The target is a HicB family antitoxin from an Eggerthella toxin-antitoxin system.

Target sequence: MSEAGRSNMLSYRGYSTFVRYDTASGRLYGKLEGVRAYVDYELDDRYGSVEEAFREAVDDYLAYCEDAGIVPEKPYSGKFNVRVTPTLHAAAAAKADREGTTLNNVVKEALAAYV

Starting binder: SDYEDYDVRVIVIARDENDELLVRERDARVRIRRNDKRELVRKIKDIVRELIRDIPGVRIERVIVRNKDGRIIGLGFRRDGIMRFLFMF

Backbone model:
């Protein structure tokens, strides 16, 4: 299974992050995922939790956008287009039928297992 | 090949203990491990601190970071007494 930690993922106001550990500082940190802007946070003495640090980073980003008259970047919606071979498409559809689920769910499960 | 260089201009706009506006700036070449944006941001923040470390009572109001082409790639701003950075590389 991928080390992409589900216990280390946070979501707030439509934004997501993966919490990481910095061995040099001994602190938890991360950034907003799914946007071109680089907005980071770090758990330090200002916050009671890394979740609080993340939420503040999101709130500050959105407040900055509003003050500057900038439309905030929309994070990943969870919708995207892919192109696969007809053979792979057929195999995924057949799996969905066998398991009583949807093609979409088969793809979601495959991606979750791979990443 | 494991490293890349970024040429940046860091501009700090601050006020001293007498509430007088001042501007400090530095051109720097920042070397990081390839695609290590966290390291880049950390080194830029170090430059910001270095630019004002000799000013008593200084309070940073804004930071502007430009690349070699003059495009703004980073901003520092104050919200609720906290300095926050936003980068768009």
């Amino acid at each position: 299974m991928s080390e992409a930690g589900r216990s280390n993922m946070l979501s707030y106001r439509g934004y997501s992050t993966f919490v990481r550990y910095d061995t040099a500082s001994g602190r938890l940190y991360g950034k907003l995922e799914g946007v071109r802007a680089y907005v980071d946070y770090e758990l330090d003495d200002r916050y009671g939790s890394v979740e609080e640090a993340f939420r503040e980073a999101v709130d500050d980003y959105l407040a900055y956008c509003e003050d500057a008259g900038i439309v905030p970047e929309k994070p990943y919606s969870g919708k995207f287009n892919v192109r696969v071979t007809p053979t792979l498409h057929a195999a995924a559809a057949a799996k969905a039928d066998r398991e009583g689920t949807t093609l979409n769910n088969v793809v979601k499960e495959a991606l979750a297992a791979y990443v | 090949s494991d490293y890349e260089d970024y040429d940046v201009r860091v501009i700090v706009i601050a006020r001293d203990e007498n509430d007088e506006l001042l501007v400090r700036e530095r051109d720097a070449r920042v070397r990081i491990r390839r695609n290590d944006k966290r390291e880049l941001v950390r080194k830029i923040k170090d430059i910001v601190r270095e630019l004002i470390r000799d000013i008593p009572g200084v309070r940073i109001e804004r930071v502007i970071v430009r690349n070699k082409d003059g495009r703004i790639i980073g901003l520092g701003f104050r919200r609720d007494g906290i300095m926050r950075f936003l980068f768009m590389f």

All structures and binding effects described here were predicted by computation, and none was measured experimentally.

## Trial 1: Leu75Val/Met88Arg

In the binder's fourth strand, Leu75 lay against target Tyr64, and in its fifth, Met88 rested on target Ala37. When modeled, Leu75Val/Met88Arg appeared to enhance binding, and it became the baseline. Val75 still met Tyr64, while Arg88 formed a salt bridge with target Glu73 and lay alongside target Arg36. The new ion pair may have outweighed repulsion between the arginines, although the replacements were not separated here.

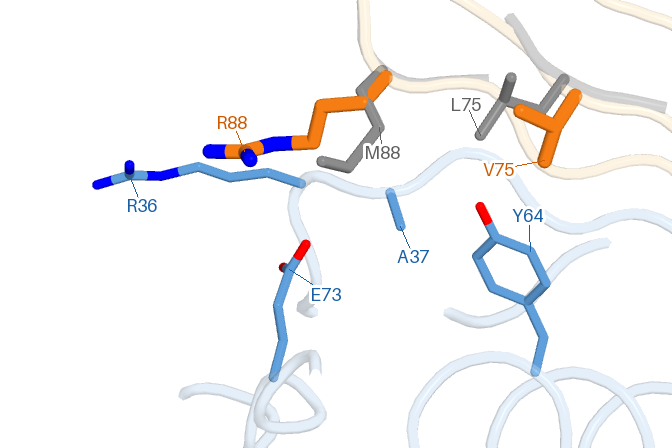
Leu75Val/Met88Arg near target Arg36, Ala37, Tyr64 and Glu73, with old side chains gray, new ones orange and target residues blue. Here and below, any dashes link polar atoms that lie close in one sampled model; a bond that most other predictions lack is treated as absent in the text.

## Trial 2: Arg84Ile

Arg84, in the binder's fifth strand, hydrogen-bonded to target Tyr47 and the Asp40 backbone, lay against Ala57 and paired with Asp60. The Arg84Ile variant's predicted grip was about as tight as before, and the baseline stood. Ile84 only grazed target Tyr38, but the binder shifted. New contacts, including binder Arg38 with target Glu42 and binder Phe85 with target Val39, perhaps compensated.

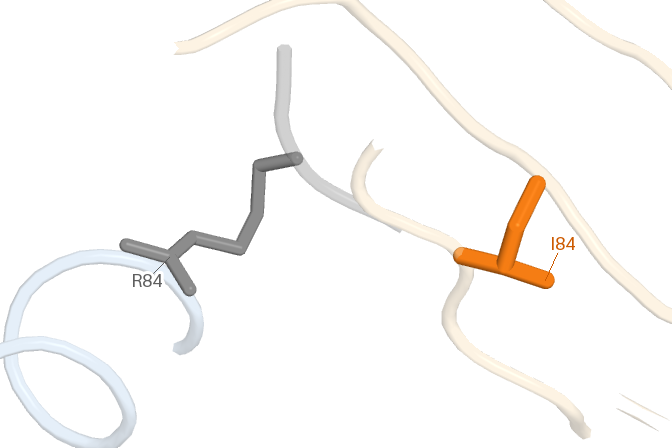
Arg84Ile, with the old binder superimposed on the new pose and no target residue close enough to draw.

## Trial 3: Arg38Val/Phe77Met

Binder Arg38, in the first helix, paired with target Asp22 and leaned on Tyr29, while Phe77, in the fourth strand, covered target Asp60 and Tyr64. Arg38Val/Phe77Met severely compromised predicted affinity and was discarded. Val38 merely brushed target Tyr38, and Met77 retained only Tyr64. Losing the salt bridge, the aromatic ring or both probably contributed.

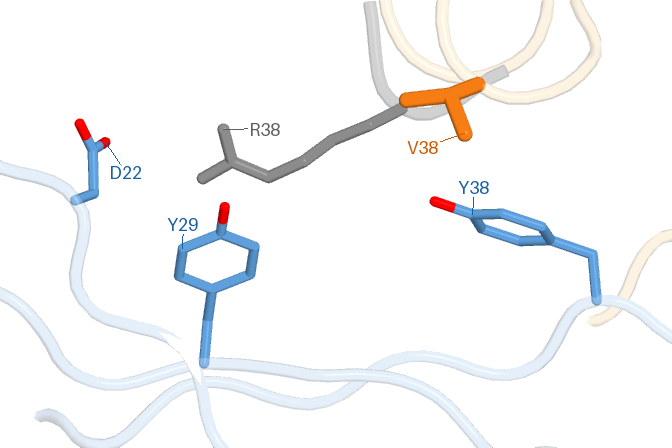
Arg38Val with target Asp22, Tyr29 and Tyr38.

## Trial 4: Val41Ala

Val41, in the binder's first helix, touched target Tyr38. When Val41Ala was introduced, computed affinity held, and the baseline was unchanged. Alanine still reached the ring, suggesting that valine's extra methyl groups added little.

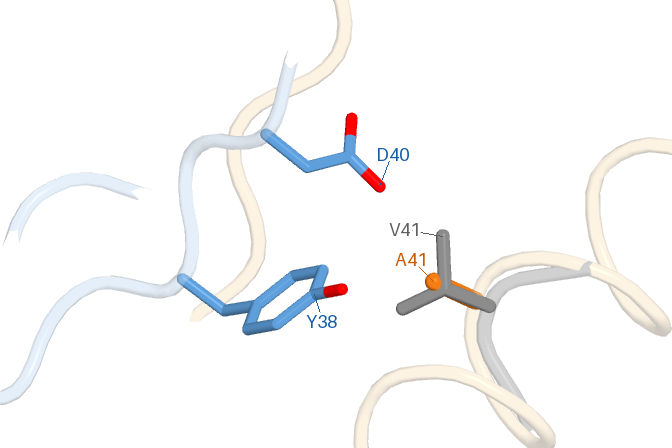
Val41Ala with target Tyr38 and Asp40.

## Trial 5: Phe77Tyr/Phe89Met

Binder Phe77 lay over target Asp60 and Tyr64, and the terminal Phe89 met target Tyr38. With Phe77Tyr/Phe89Met, the binder was expected to bind less avidly, so the pair was dropped. Tyr77 added a hydrogen bond to the Asp60 backbone, but Met89 found no steady partner. Binder Phe87 also left Tyr38's side chain, and binder Lys45 and Arg84 lost their bonds to target Asp40. These losses apparently outweighed the gains.

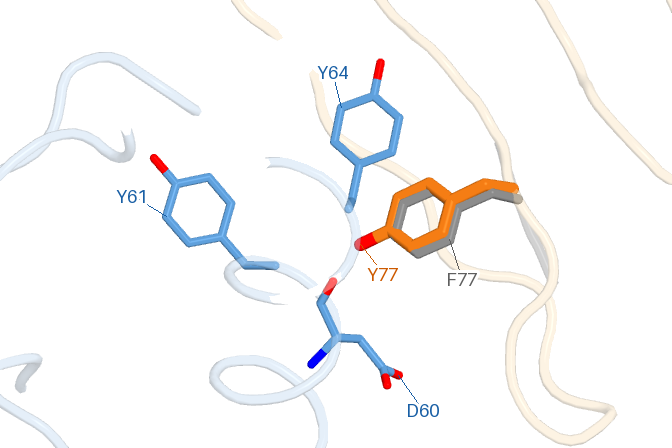
Phe77Tyr with target Asp60, Tyr61 and Tyr64.

## Trial 6: Glu20Arg

Glu20, in the binder's second strand, had no lasting contact with the target. In the model, Glu20Arg appeared to enhance binding, and it joined the baseline. Arg20 made no lasting contact either, so the contacts did not explain the gain.

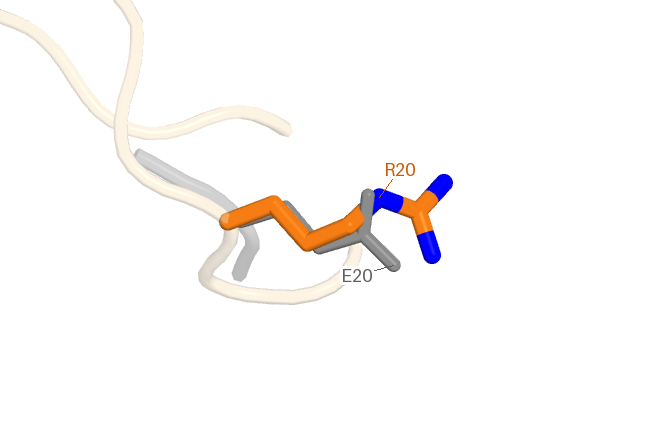
Glu20Arg, with no target residue close enough to draw.

## Trial 7: Arg88Leu

Binder Arg88 lay beside target Arg36 and paired with Glu73. The Arg88Leu variant's predicted grip was looser, and arginine stayed. Leu88 settled on target Ala37, as methionine had. This single replacement suggested that arginine's reach and charge suited the site better than a hydrophobic side chain.

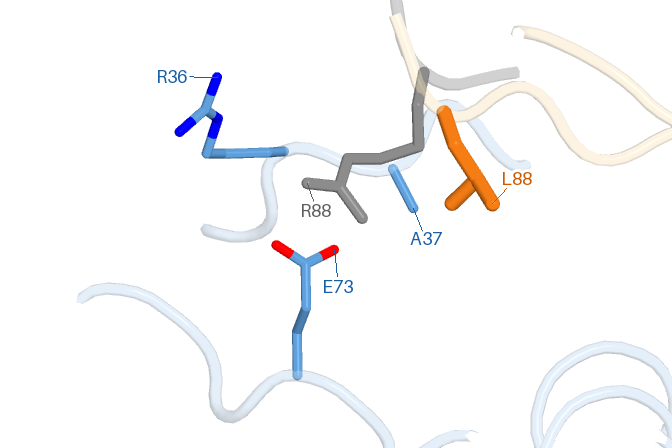
Arg88Leu with target Arg36, Ala37 and Glu73.

## Trial 8: Arg84Tyr/Leu86Tyr

Binder Arg84 linked target Asp40, Tyr47 and Asp60, while Leu86, on the same strand, nestled among target Ala37, Val39, Tyr61 and Tyr64. Arg84Tyr/Leu86Tyr sharply compromised predicted affinity and was rejected. The complex could not be modeled reliably, leaving new contacts unknown. Two bulky rings may have crowded the interface.

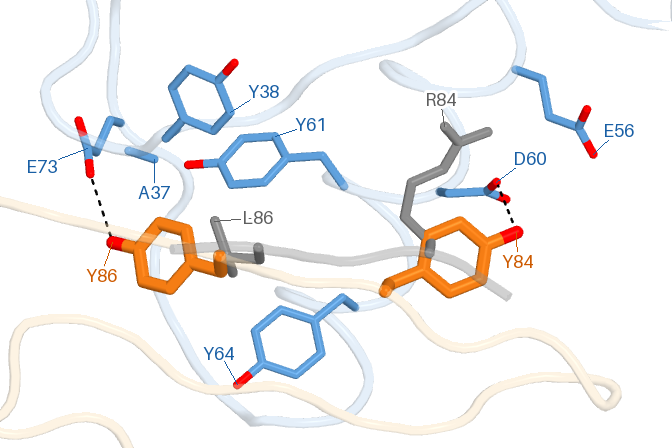
Arg84Tyr/Leu86Tyr near target Ala37, Asp60, Tyr61 and Tyr64.

## Trial 9: Leu86Trp

Binder Leu86 occupied the hydrophobic patch formed by target Ala37, Val39, Tyr61 and Tyr64. With Leu86Trp in place, computed affinity fell, and leucine was retained. Tryptophan touched the same residues, so its bulk won no new partners and probably fitted the available space less well.

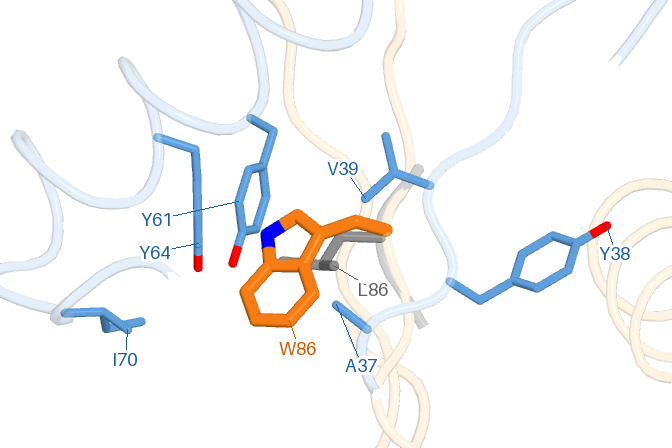
Leu86Trp with target Ala37, Val39, Tyr61 and Tyr64.

## Trial 10: Lys37Glu/Ile82Val

Lys37, in the binder's first helix, rested on target Tyr38, and Ile82, in its fifth strand, on target Arg46. With Lys37Glu/Ile82Val, the binder was expected to bind more avidly, and both entered the baseline. Each new residue kept its predecessor's partner, while binder Leu86 lost touch with target Ala37. The contacts revealed neither the cause nor which replacement mattered.

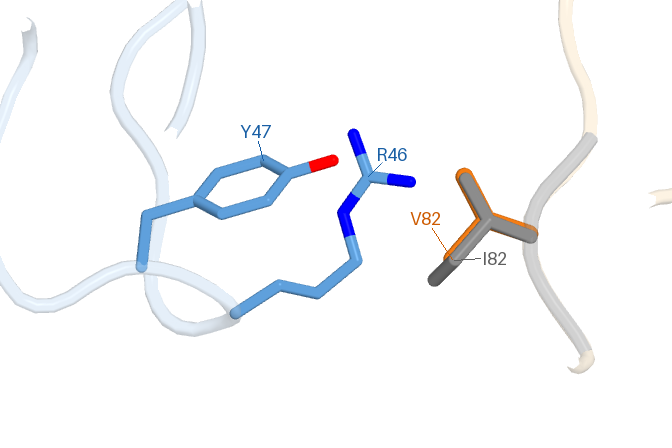
Ile82Val with target Arg46 and Tyr47.

## Trial 11: Val41Trp/Arg84His

Binder Val41 touched target Tyr38, and binder Arg84 spanned target Asp40, Tyr47 and Asp60. When modeled, Val41Trp/Arg84His appeared to impair binding greatly, and it was set aside. No dependable binding arrangement emerged. Tryptophan may have been too large beside Tyr38, or histidine may have lost arginine's bonds without the compensation seen with isoleucine.

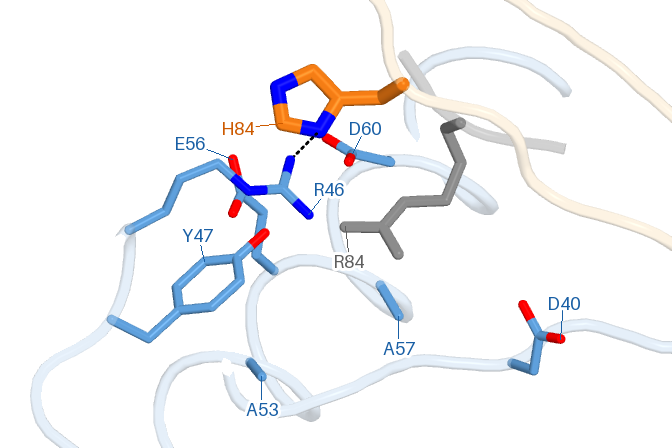
Arg84His with target Asp40, Tyr47, Ala57 and Asp60.

## Trial 12: Arg62Leu

Arg62, in the binder's third strand, only skimmed target Tyr64. The Arg62Leu variant's predicted grip was looser, so the baseline stood. Leu62 had no consistent target contact, but losing so marginal an interaction hardly explained the decline.

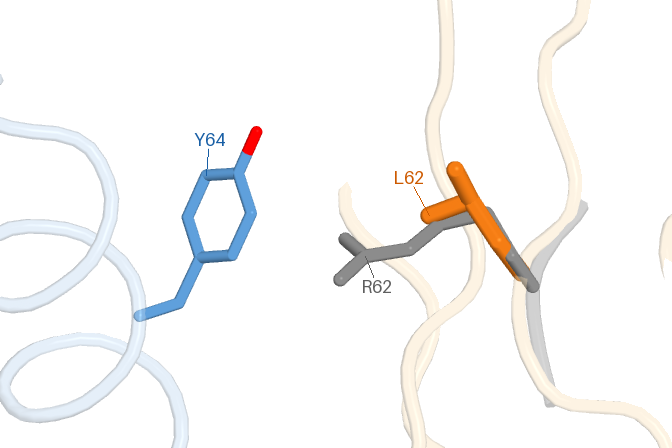
Arg62Leu with target Tyr64.

## Trial 13: Val75Ile

Binder Val75 sat against target Tyr64. Val75Ile spared predicted affinity without improving it, and valine remained. Isoleucine met the same ring, suggesting that either branched hydrophobic residue sufficed.

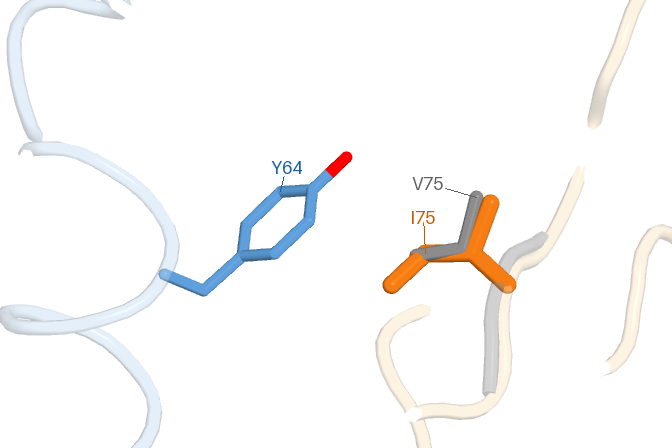
Val75Ile with target Tyr64.

## Trial 14: Val82Arg/Phe87Lys

Binder Val82 touched target Arg46, while Phe87, in the same strand, lay on target Tyr38 and bonded to it backbone to backbone. When Val82Arg/Phe87Lys was introduced, computed affinity fell steeply, and the pair was discarded. Arg82 exchanged Arg46 for salt bridges with target Glu56 and Asp60. Lys87 kept both Tyr38 contacts, but binder Arg88 left target Arg36. Lysine may have substituted poorly for an aromatic ring, or Arg82 may have competed with binder Arg84 for Asp60.

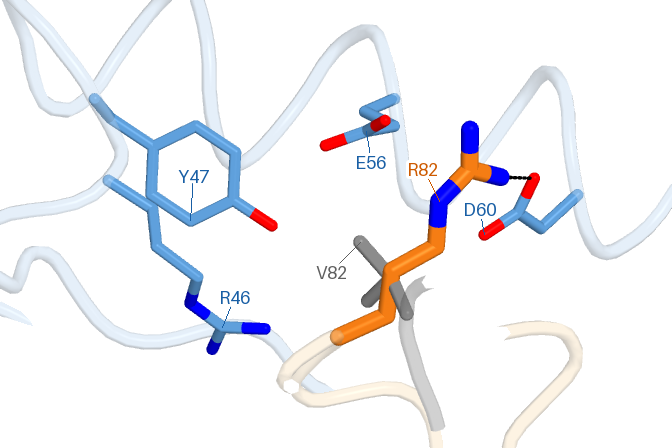
Val82Arg with target Arg46, Tyr47, Glu56 and Asp60.

## Trial 15: Arg79Phe/Arg84Asn

Arg79, in the binder's fourth strand, lay against target Asp60 and Ala63, and binder Arg84 formed a salt bridge with the same aspartate. With Arg79Phe/Arg84Asn, the binder was expected to bind far less avidly, and neither was kept. The binder shifted, leaving Phe79 and Asn84 with backbone hydrogen bonds to target Arg46 and Asp40, respectively, and parting binder Leu86 from target Val39 and Tyr61. Removing both positive charges near Asp60 was plausibly more than repositioning could offset.

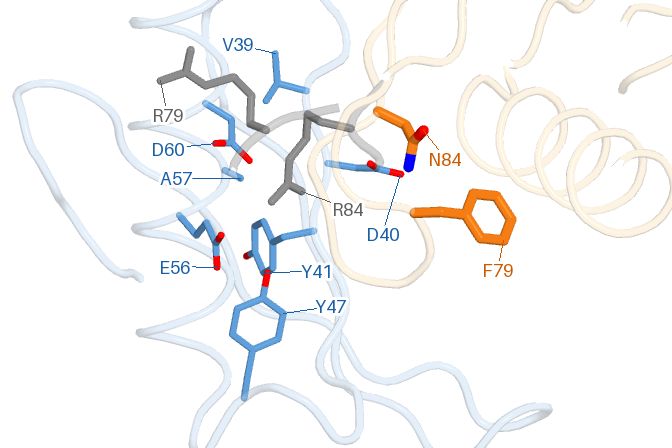
Arg79Phe/Arg84Asn near target Asp40, Tyr47, Glu56 and Asp60.

## Trial 16: Val75Leu/Arg88Met

Binder Val75 met target Tyr64, and binder Arg88 engaged target Arg36 and Glu73. Val75Leu/Arg88Met, which restored the starting residues, appeared to impair binding in the model and was dropped. Leu75 kept Tyr64, while Met88 returned to target Ala37. The resemblance to Arg88Leu pointed to the loss of arginine as the likelier cause.

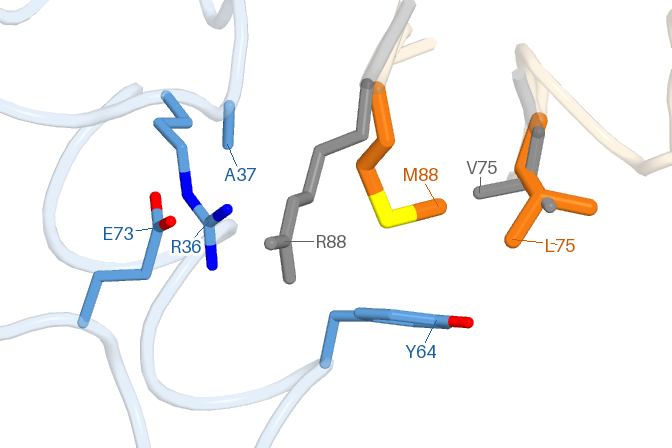
Val75Leu/Arg88Met near target Arg36, Ala37, Tyr64 and Glu73.

## Trial 17: Phe85Lys/Arg88Lys

Phe85, in the binder's fifth strand, lightly touched target Tyr38 and Val39, while binder Arg88 paired with target Glu73. The Phe85Lys/Arg88Lys variant's predicted grip was much looser, and the baseline stood. The binder moved, Lys85 only grazed Tyr38, and Lys88 found no stable partner. Positive charge alone may have been insufficient at position 88, though losing Phe85 could also have unsettled the strand.

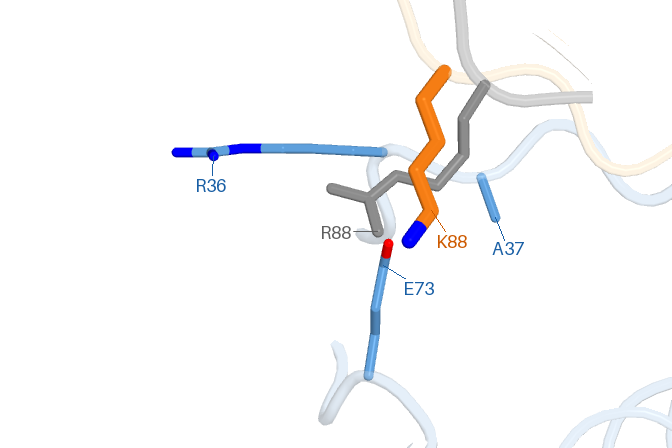
Arg88Lys with target Arg36, Ala37 and Glu73.

## Trial 18: Asp80Asn/Leu86Val

Asp80, in a binder loop, lay near the similarly charged target Glu56, and binder Leu86 contacted target Val39, Tyr61 and Tyr64. Asp80Asn/Leu86Val boosted predicted affinity and became the baseline. Neutral Asn80 just brushed Glu56, and Val86 kept leucine's partners, although binder Arg84 lost its bond to target Tyr47. Relief of repulsion, a better fit of the small, strand-favoring valine, or both could have been responsible.

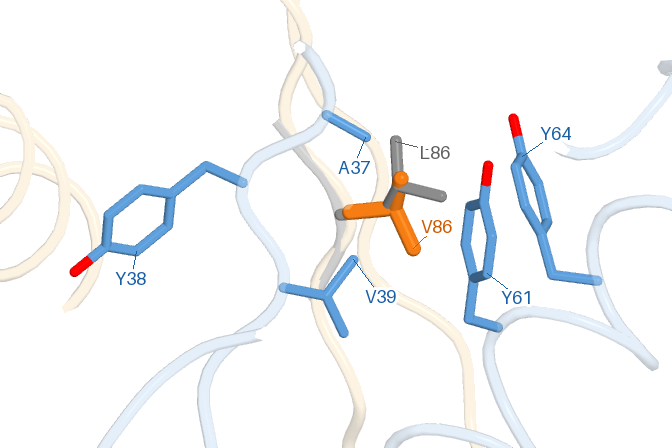
Leu86Val with target Ala37, Val39, Tyr61 and Tyr64.

## What the target favored

The best design carried Glu20Arg/Lys37Glu/Leu75Val/Asp80Asn/Ile82Val/Leu86Val/Met88Arg. It was predicted to bind far better than the starting binder, with a confidently modeled interface.

Final binder: SDYEDYDVRVIVIARDENDRLLVRERDARVRIRRNDERELVRKIKDIVRELIRDIPGVRIERVIVRNKDGRIIGVGFRRNGVMRFVFRF

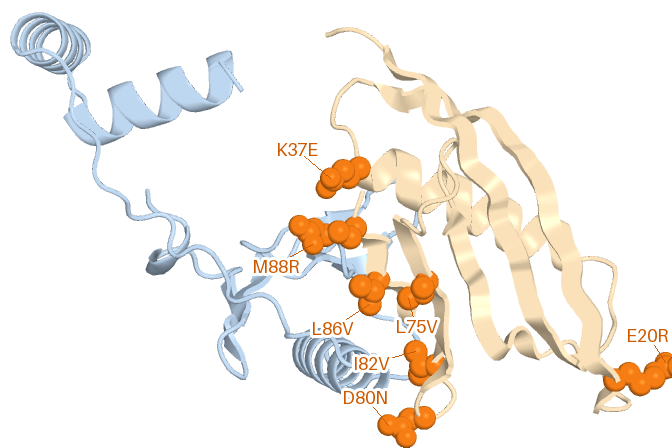
The final complex, with the target pale blue, the binder pale orange and side chains that differ from the start as orange spheres.

The predictions favored a binder strand bonded to the backbone of target Tyr38 through Phe87, with compact hydrophobic residues nearby: Val86 against target Val39, Tyr61 and Tyr64, and valine or isoleucine at position 75 against Tyr64. Binder Phe77 also covered Tyr64, Val82 met target Arg46, and valine or alanine served at position 41 beside Tyr38.

Around this core, the favored design matched target acids with positive side chains: Arg38 with Asp22, Lys45 with Asp40, and Arg79 and Arg84 with Asp60, although Arg84 alone could give way to isoleucine. Arginine was preferred at binder position 88, near target Arg36 and Glu73, even though its salt bridge was not evident in the final model. It was also preferred at positions 20 and 62, for unclear reasons.

The predictions argued against tryptophan at binder position 86 and hydrophobic residues at 88. On the weaker evidence of paired replacements, they also discouraged a large ring at 41, lysine at 85 or 87, a negative charge beside target Glu56, and removing both arginines that faced target Asp60.